# Shaping a minibinder against HpaR

A proline sits partway along a helix of the target, offering its nonpolar ring on a surface rich in glutamates. The target is HpaR, the homoprotocatechuate degradation operon regulator from Burkholderiales, and the binder is a 66-residue miniprotein. Every structure and outcome here is a computed prediction, not a measurement.

Target sequence: MIQHDITPALETSRSFARSLPMALLKAREAVMVRFRPSLRAHGLTEQQWRVLRIMWVADKRLRPMELSQLTFISMPSLSRLLKTLEGRLLIKRGRHVADLRGSEFALTPAGQEMVAQIVPHFETIYTEIEEQLGSAESEQLFRILEHVVQSLGLPGEDELGQD

Starting binder: DDEFTPEEELEIRLASFGKMTREFAKRIAEAAKKNPERARRYYSRFIKLAELFLRQAERLLEEILQ

A model of the two together, with the target as the first chain:
Amino acid sequence: MIQHDITPALETSRSFARSLPMALLKAREAVMVRFRPSLRAHGLTEQQWRVLRIMWVADKRLRPMELSQLTFISMPSLSRLLKTLEGRLLIKRGRHVADLRGSEFALTPAGQEMVAQIVPHFETIYTEIEEQLGSAESEQLFRILEHVVQSLGLPGEDELGQD
Amino acid sequence: DDEFTPEEELEIRLASFGKMTREFAKRIAEAAKKNPERARRYYSRFIKLAELFLRQAERLLEEILQ
């Protein structure tokens, strides 16, 4: 039986089927699955948490466009998320004194408290992920991902709603 | 209308940081009993967050004193 000639072709086929977008998606899902139970326990979706955490890190009032760019959530989806978070009293709407044409958002005291309760737990999960990957491998992964962003650039506002 | 003053905001942030610090301390202490390397990693992550918080608090304090 002379079947070993087929094996190189199959390996070439597997290499050709490799997809960077799919590889990144799979890696993201493997990470995010570890956070979802805690997010459910606090009544938060992944996107809601992303907004709250970014607002906490930014430490200032943010316009919806700024939030969209920082969170990578499209403006239509973000608008719905902000209404939900505002209704939960986790963020508040205000007006910029120098610019009355648009809304700005900031965390309320309740939003600040929720982030403070969640962050230590999530940092524990991050630490466990690093243990599973290995510290050196985790550091290399961050460097490679940063290089990808620097080389390819971040999306503009028009590109966030595309799949 | 229902905006907090910068003084009230600083008080709230300091109280929240105190709660966050206590939660990290529990996790560090628990890890230290069984896994010293995990405890060091928790501490390192806490220090980075504390540095961020202190910069945020300083910015707010400067606004108050302005």

That proline is target P120, and binder helix 1 gathers M20, E23, F24 and R27 around it. Binder helix 2 runs from target E131 toward target W56 and D59. Each candidate mutates the template, meaning the best design so far.

## 1. Q56->R

Binder Q56, in helix 2, hydrogen-bonds to the backbone of target W56 and V57 and rests against D59. The predicted verdict is neutral for binding, so the template stays. Arginine keeps these contacts and adds a salt bridge to target D59, whose benefit may be offset by the cost of shedding water.

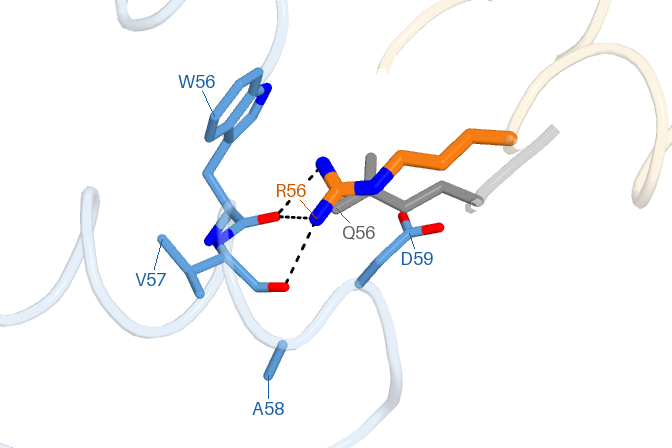
Q56->R beside target W56, V57 and D59, with the old side chain gray, the new one orange and target residues blue. Only one of the repeated predictions is pictured each time, with dashes for its possible hydrogen bonds; the text goes by what most predictions agree on, which may be fewer bonds.

## 2. R27->F

Binder R27, in helix 1, lies against target P120 and H121. Set against the template, this candidate is a stronger predicted binder, and F27 is carried forward. Phenylalanine retains those neighbors and also reaches target T124. An aromatic ring probably covers this patch better than a flexible, charged chain.

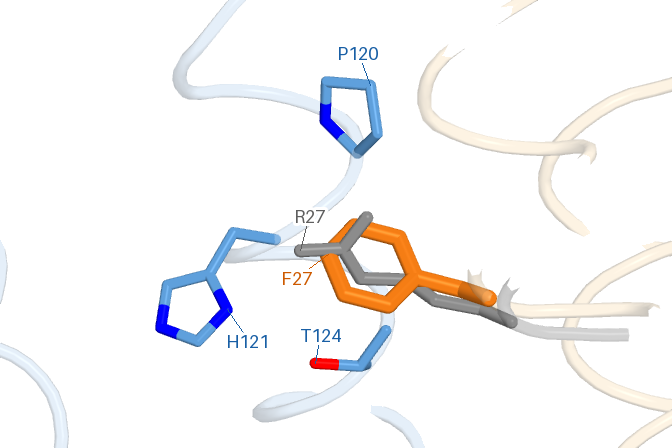
R27->F beside target P120, H121 and T124.

## 3. A15->K and Y43->F

Neither binder A15 in helix 1 nor Y43 in helix 2 has a lasting target contact. If tested, the pair should come out level with the template, which is retained. The new side chains also stay clear of the target, plausibly explaining the tie.

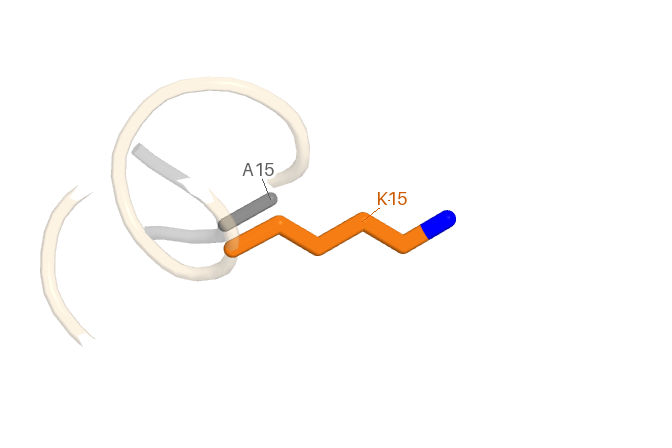
A15->K, with no target residue near enough to draw.

## 4. M20->F and Q56->R

In this template, binder M20 touches target W56 and P120, while binder Q56 bonds to the backbone of target V57 and meets D59. Prediction places the candidate below the template, and it is dropped.

F20 contacts target V119 and P120, and R56 bridges to target D59. Elsewhere, binder S16 and R41 lose hydrogen bonds to target Q112 and S135, respectively. Since Q56->R alone is neutral on the starting design, F20 may fit poorly in this setting, though it is not isolated.

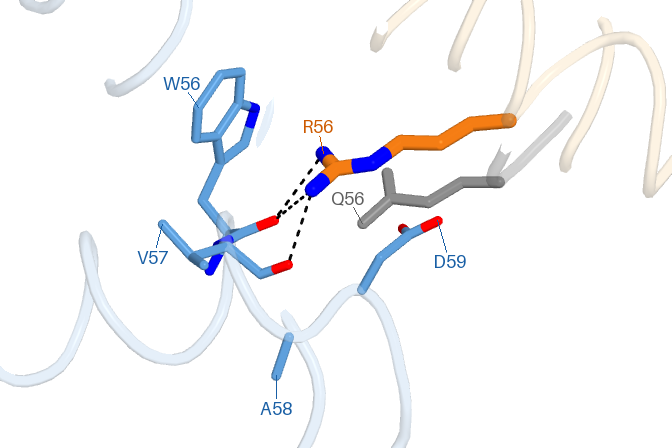
Q56->R beside target W56, V57, A58 and D59.

## 5. K19->T and M20->F

Binder K19, in helix 1, forms a salt bridge with target E113 and lies along A116 and Q117; binder M20 touches target W56 and P120. The computed effect is favorable for binding, and both mutations join the template.

T19 trades the salt bridge for a hydrogen bond to target E113, and F20 covers target A116, V119 and P120. A shorter neighbor may help the ring settle, but the gain belongs to the pair.

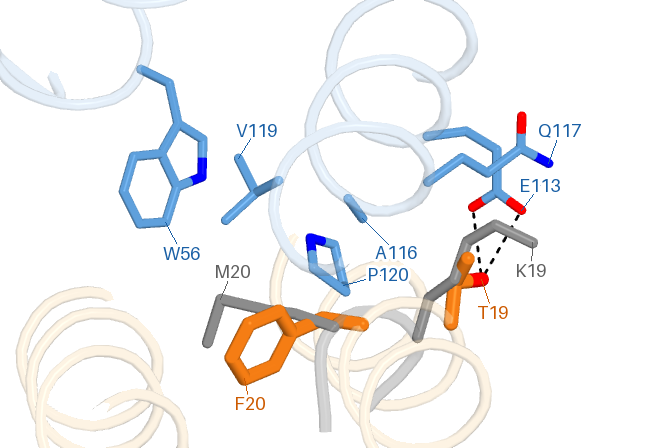
K19->T and M20->F beside target E113, A116, Q117, V119 and P120.

## 6. E23->D

Binder E23, in helix 1, leans on target P120. The predicted verdict is strongly destabilizing for binding, so E23 stays. No reliable bound arrangement emerges. Aspartate keeps the charge but is one methylene shorter and less suited to helices, so lost reach or a weakened helix could be responsible.

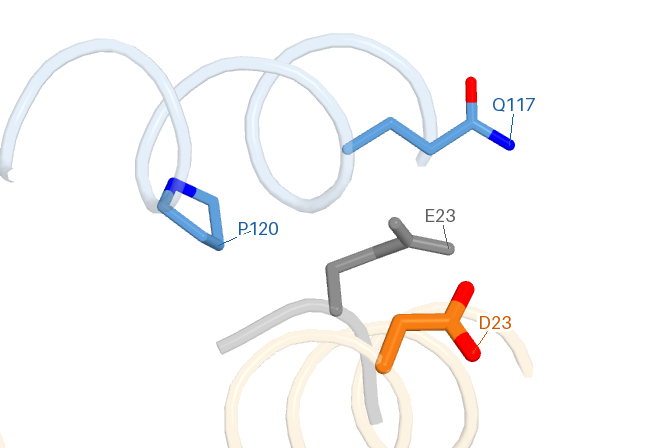
E23->D laid onto the template's pose, near target Q117 and P120.

## 7. S16->T and F24->H

In helix 1, binder S16 only grazes target Q112, E113 and A116, while binder F24 presses against target P120 and E123. Compared with the template, this is a weaker predicted binder, and it is set aside.

T16 meets target Q112 and H24 keeps the old ring's partners, but binder T19 loses target Q117 and binder F20 loses target A116. Threonine's branch may nudge the helix, or histidine may be too polar beside the proline.

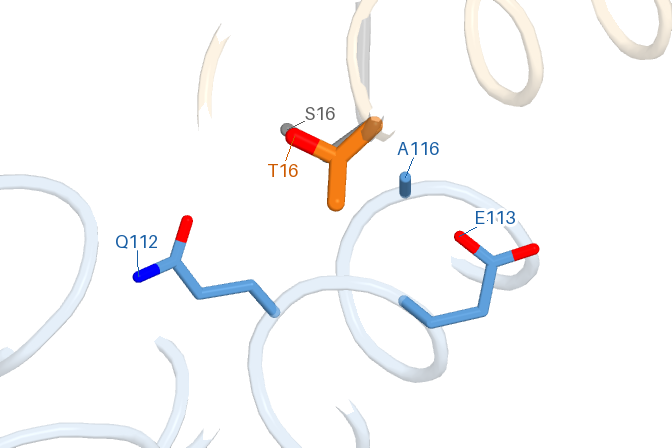
S16->T beside target Q112, E113 and A116.

## 8. R13->M and R45->Y

Binder R13, in helix 1, pairs with target D59 and touches Q112. Binder R45, in helix 2, forms salt bridges with target E123 and E130, hydrogen-bonds to T127 and lies against Y126. This candidate is expected to finish far behind the template, so both arginines stay. The model cannot place it with confidence. Removing positive charges from an acidic interface is the likely cause, with each mutation's share unknown.

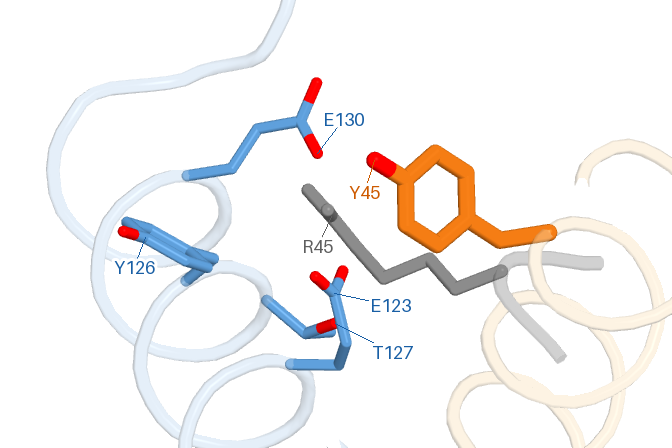
R45->Y laid onto the template's pose, near target E123, Y126, T127 and E130.

## 9. I12->W and F20->W

In helix 1, binder I12 contacts target P109 and Q112, and binder F20 covers target A116, V119 and P120. The calculation puts this pair below the template, and neither is kept.

W12 reaches target L107, T108 and P109, while W20 exchanges target V119 for W56. Binder R13 loses target D59 and Q112, although new contacts form near the binder's N-terminus. The bulky rings seem to shift how the binder sits.

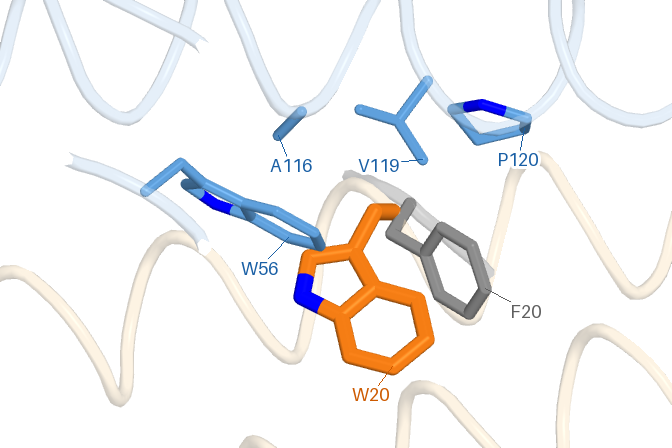
F20->W beside target W56, A116, V119 and P120.

## 10. L49->A and Q56->R

In helix 2, binder L49 rests on target E123, and binder Q56 touches target W56 and D59, bonding to the former's backbone. The predicted effect is highly unfavorable for binding, and the template stands. There is no trustworthy pose to inspect. Because R56 is tolerated in candidate 1, suspicion falls on the gap left by shrinking leucine to alanine.

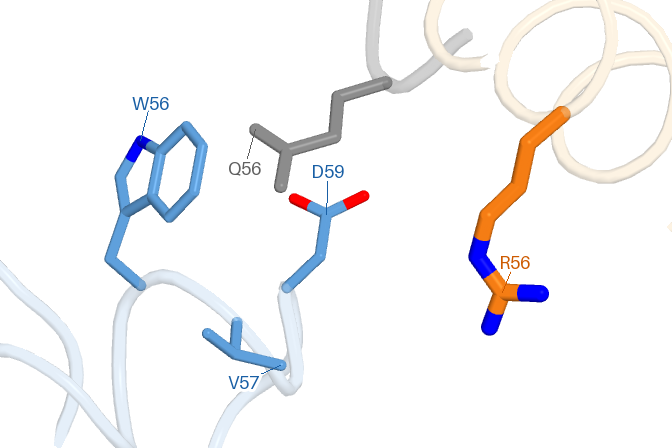
Q56->R laid onto the template's pose, near target W56, V57 and D59.

## 11. E3->D and Q56->R

Binder E3, in the N-terminal loop, just brushes target K92 and R95; binder Q56 still meets target W56 and D59. The modelled verdict is stabilizing for binding, and both mutations are adopted.

D3 forms a salt bridge with target R61. R56 bonds to the backbone of target W56 and V57 and pairs with D59. Matching the neighboring charges of this target loop may explain the gain, though D3 is never tried alone.

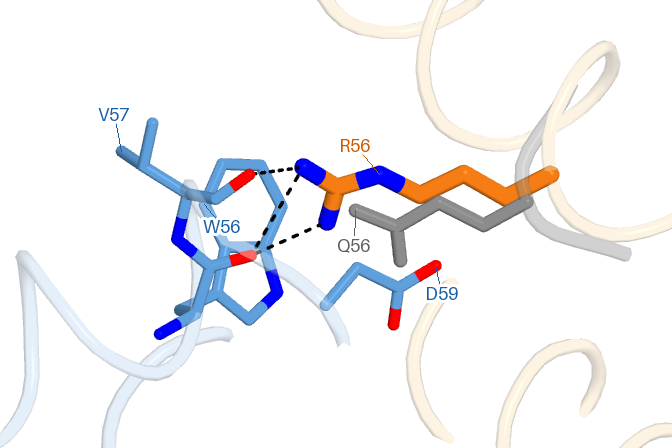
Q56->R beside target W56, V57 and D59.

## 12. A15->K and S16->A

Binder A15 has no regular target partner, and binder S16 now touches target Q112. Set against the template, the candidate is predicted to bind more strongly, and it becomes the new template.

K15 lies against target E113. A16 keeps target Q112 and makes a backbone hydrogen bond to target E113. Small, helix-favoring alanine may allow a closer fit, which could explain why K15 finds a partner here but not in candidate 3.

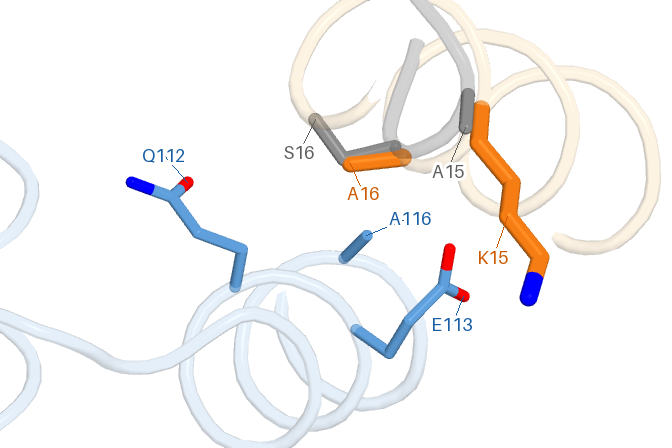
S16->A and A15->K beside target Q112, E113 and A116.

## 13. D3->N and E23->R

Binder D3 pairs with target R61, and binder E23 leans on target P120. By prediction, this candidate should come out behind the template, so it is discarded.

N3 makes a hydrogen bond in place of the salt bridge. R23 keeps target P120 and bonds to the backbone of target Q117, while binder A16 loses its backbone bond. The losses apparently outweigh the added contact.

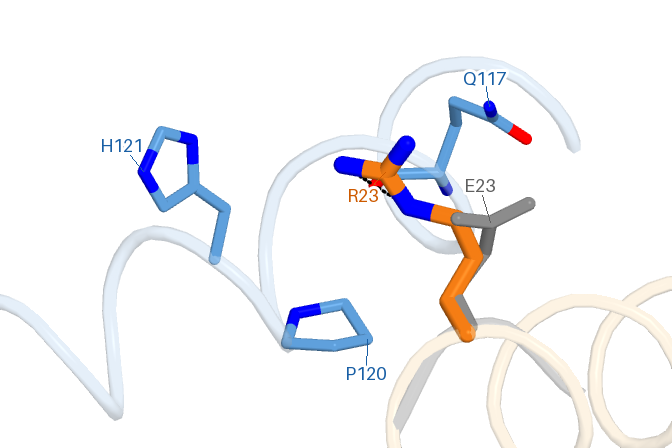
E23->R beside target Q117, P120 and H121.

## 14. T19->R

Binder T19 hydrogen-bonds to target E113 and touches A116 and Q117. Modelling places the mutation below the template, so T19 remains. Arginine gains a salt bridge to target E113, but binder A16 loses its bond to that residue and binder R41 no longer rests against target E131. A long side chain here may disturb the close fit, despite its complementary charge.

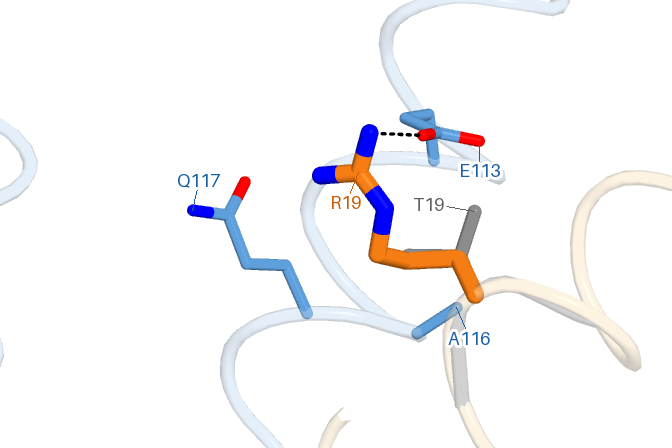
T19->R beside target E113, A116 and Q117.

## 15. E23->D and F24->L

Binder E23 and F24 both contact target P120, and F24 also meets target E123. The computed effect is very unfavorable for binding, and the template is unchanged. No dependable complex is found. E23->D alone behaves similarly in candidate 6, so this says little about leucine.

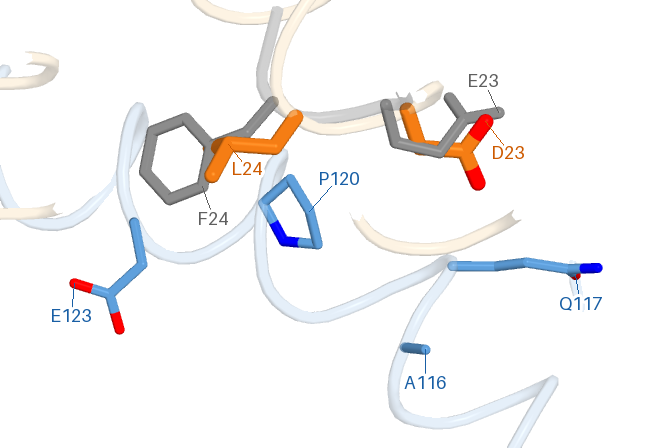
E23->D and F24->L laid onto the template's pose, near target P120 and E123.

## 16. F27->R and R56->Q

Binder F27 covers target P120, H121 and T124, while binder R56 engages target W56, V57 and D59. The predicted verdict on restoring the starting residues is destabilizing for binding, and neither is kept.

R27 touches the same patch and hydrogen-bonds to target H121. Q56 lacks the salt bridge to target D59 and the bond to V57, and binder A16 loses its backbone bond. The result fits the aromatic preference suggested by candidate 2, though either reversal may contribute.

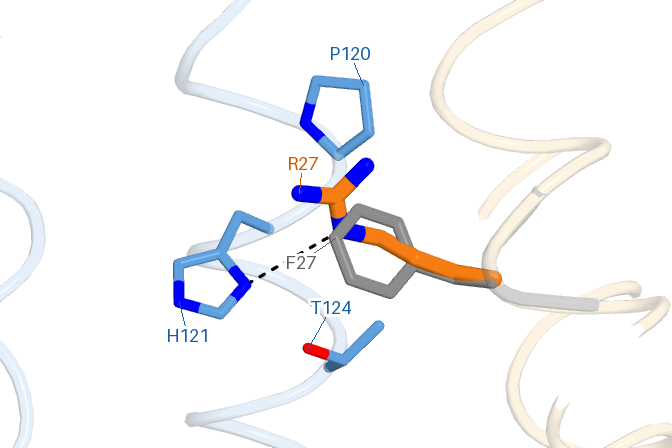
F27->R beside target P120, H121 and T124.

## 17. E23->K and L49->K

Binder E23 rests on target P120, and binder L49 on target E123. Compared with the template, this is a far weaker predicted binder, and it is rejected.

K23 touches target Q117 and P120. K49 meets target V119 and pairs with E123, but also comes close to the positive charge of target R53. Repulsion and the cost of burying lysine are plausible causes, although the charge reversal at binder position 23 may also matter.

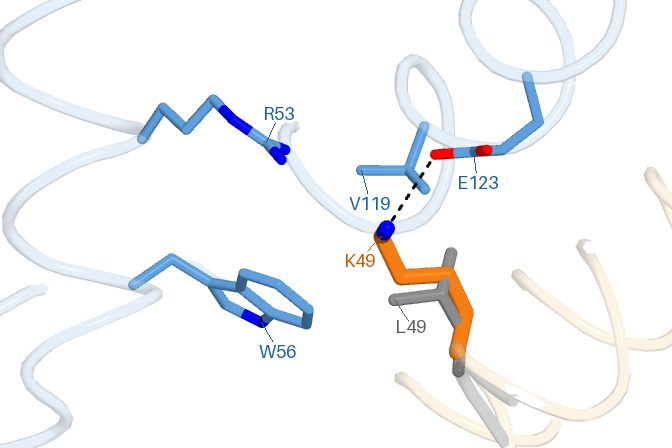
L49->K beside target R53, W56, V119 and E123.

## What HpaR wants from a binder

Candidate 12 is the best design overall, predicted to bind far better than the start, with a confidently modelled interface. It carries E3->D, A15->K, S16->A, K19->T, M20->F, R27->F and Q56->R.

Final binder: DDDFTPEEELEIRLKAFGTFTREFAKFIAEAAKKNPERARRYYSRFIKLAELFLRRAERLLEEILQ

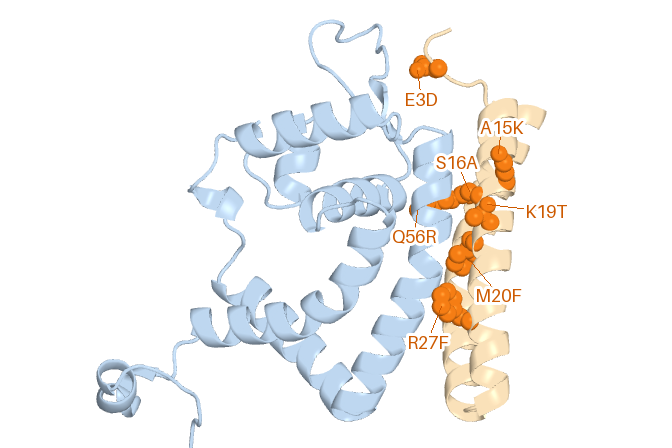
The final complex, with the target pale blue, the binder pale orange and side chains that differ from the start as orange spheres.

The predictions favor surrounding target P120 with phenylalanines at binder positions 20, 24 and 27, alongside glutamate at 23. Single mutations support F27 and E23, whereas F20 depends on context. Facing target Q112 through Q117, compact binder residues A16 and T19 do well, accompanied by K15.

Around this center, they favor complementary charges: binder D3 for target R61, binder R13 and R56 for target D59, and binder R45 for target E123 and E130. Binder R38 and R41 also pair with target glutamates but are never varied. Binder position 49 appears to need a sizable nonpolar side chain such as leucine.

In the binder, the predictions argue against aspartate at 23 and arginine at 19. Paired mutations also warn against tryptophans at 12 and 20, threonine at 16 with histidine at 24, removing R13 and R45 together, and shrinking or charging L49.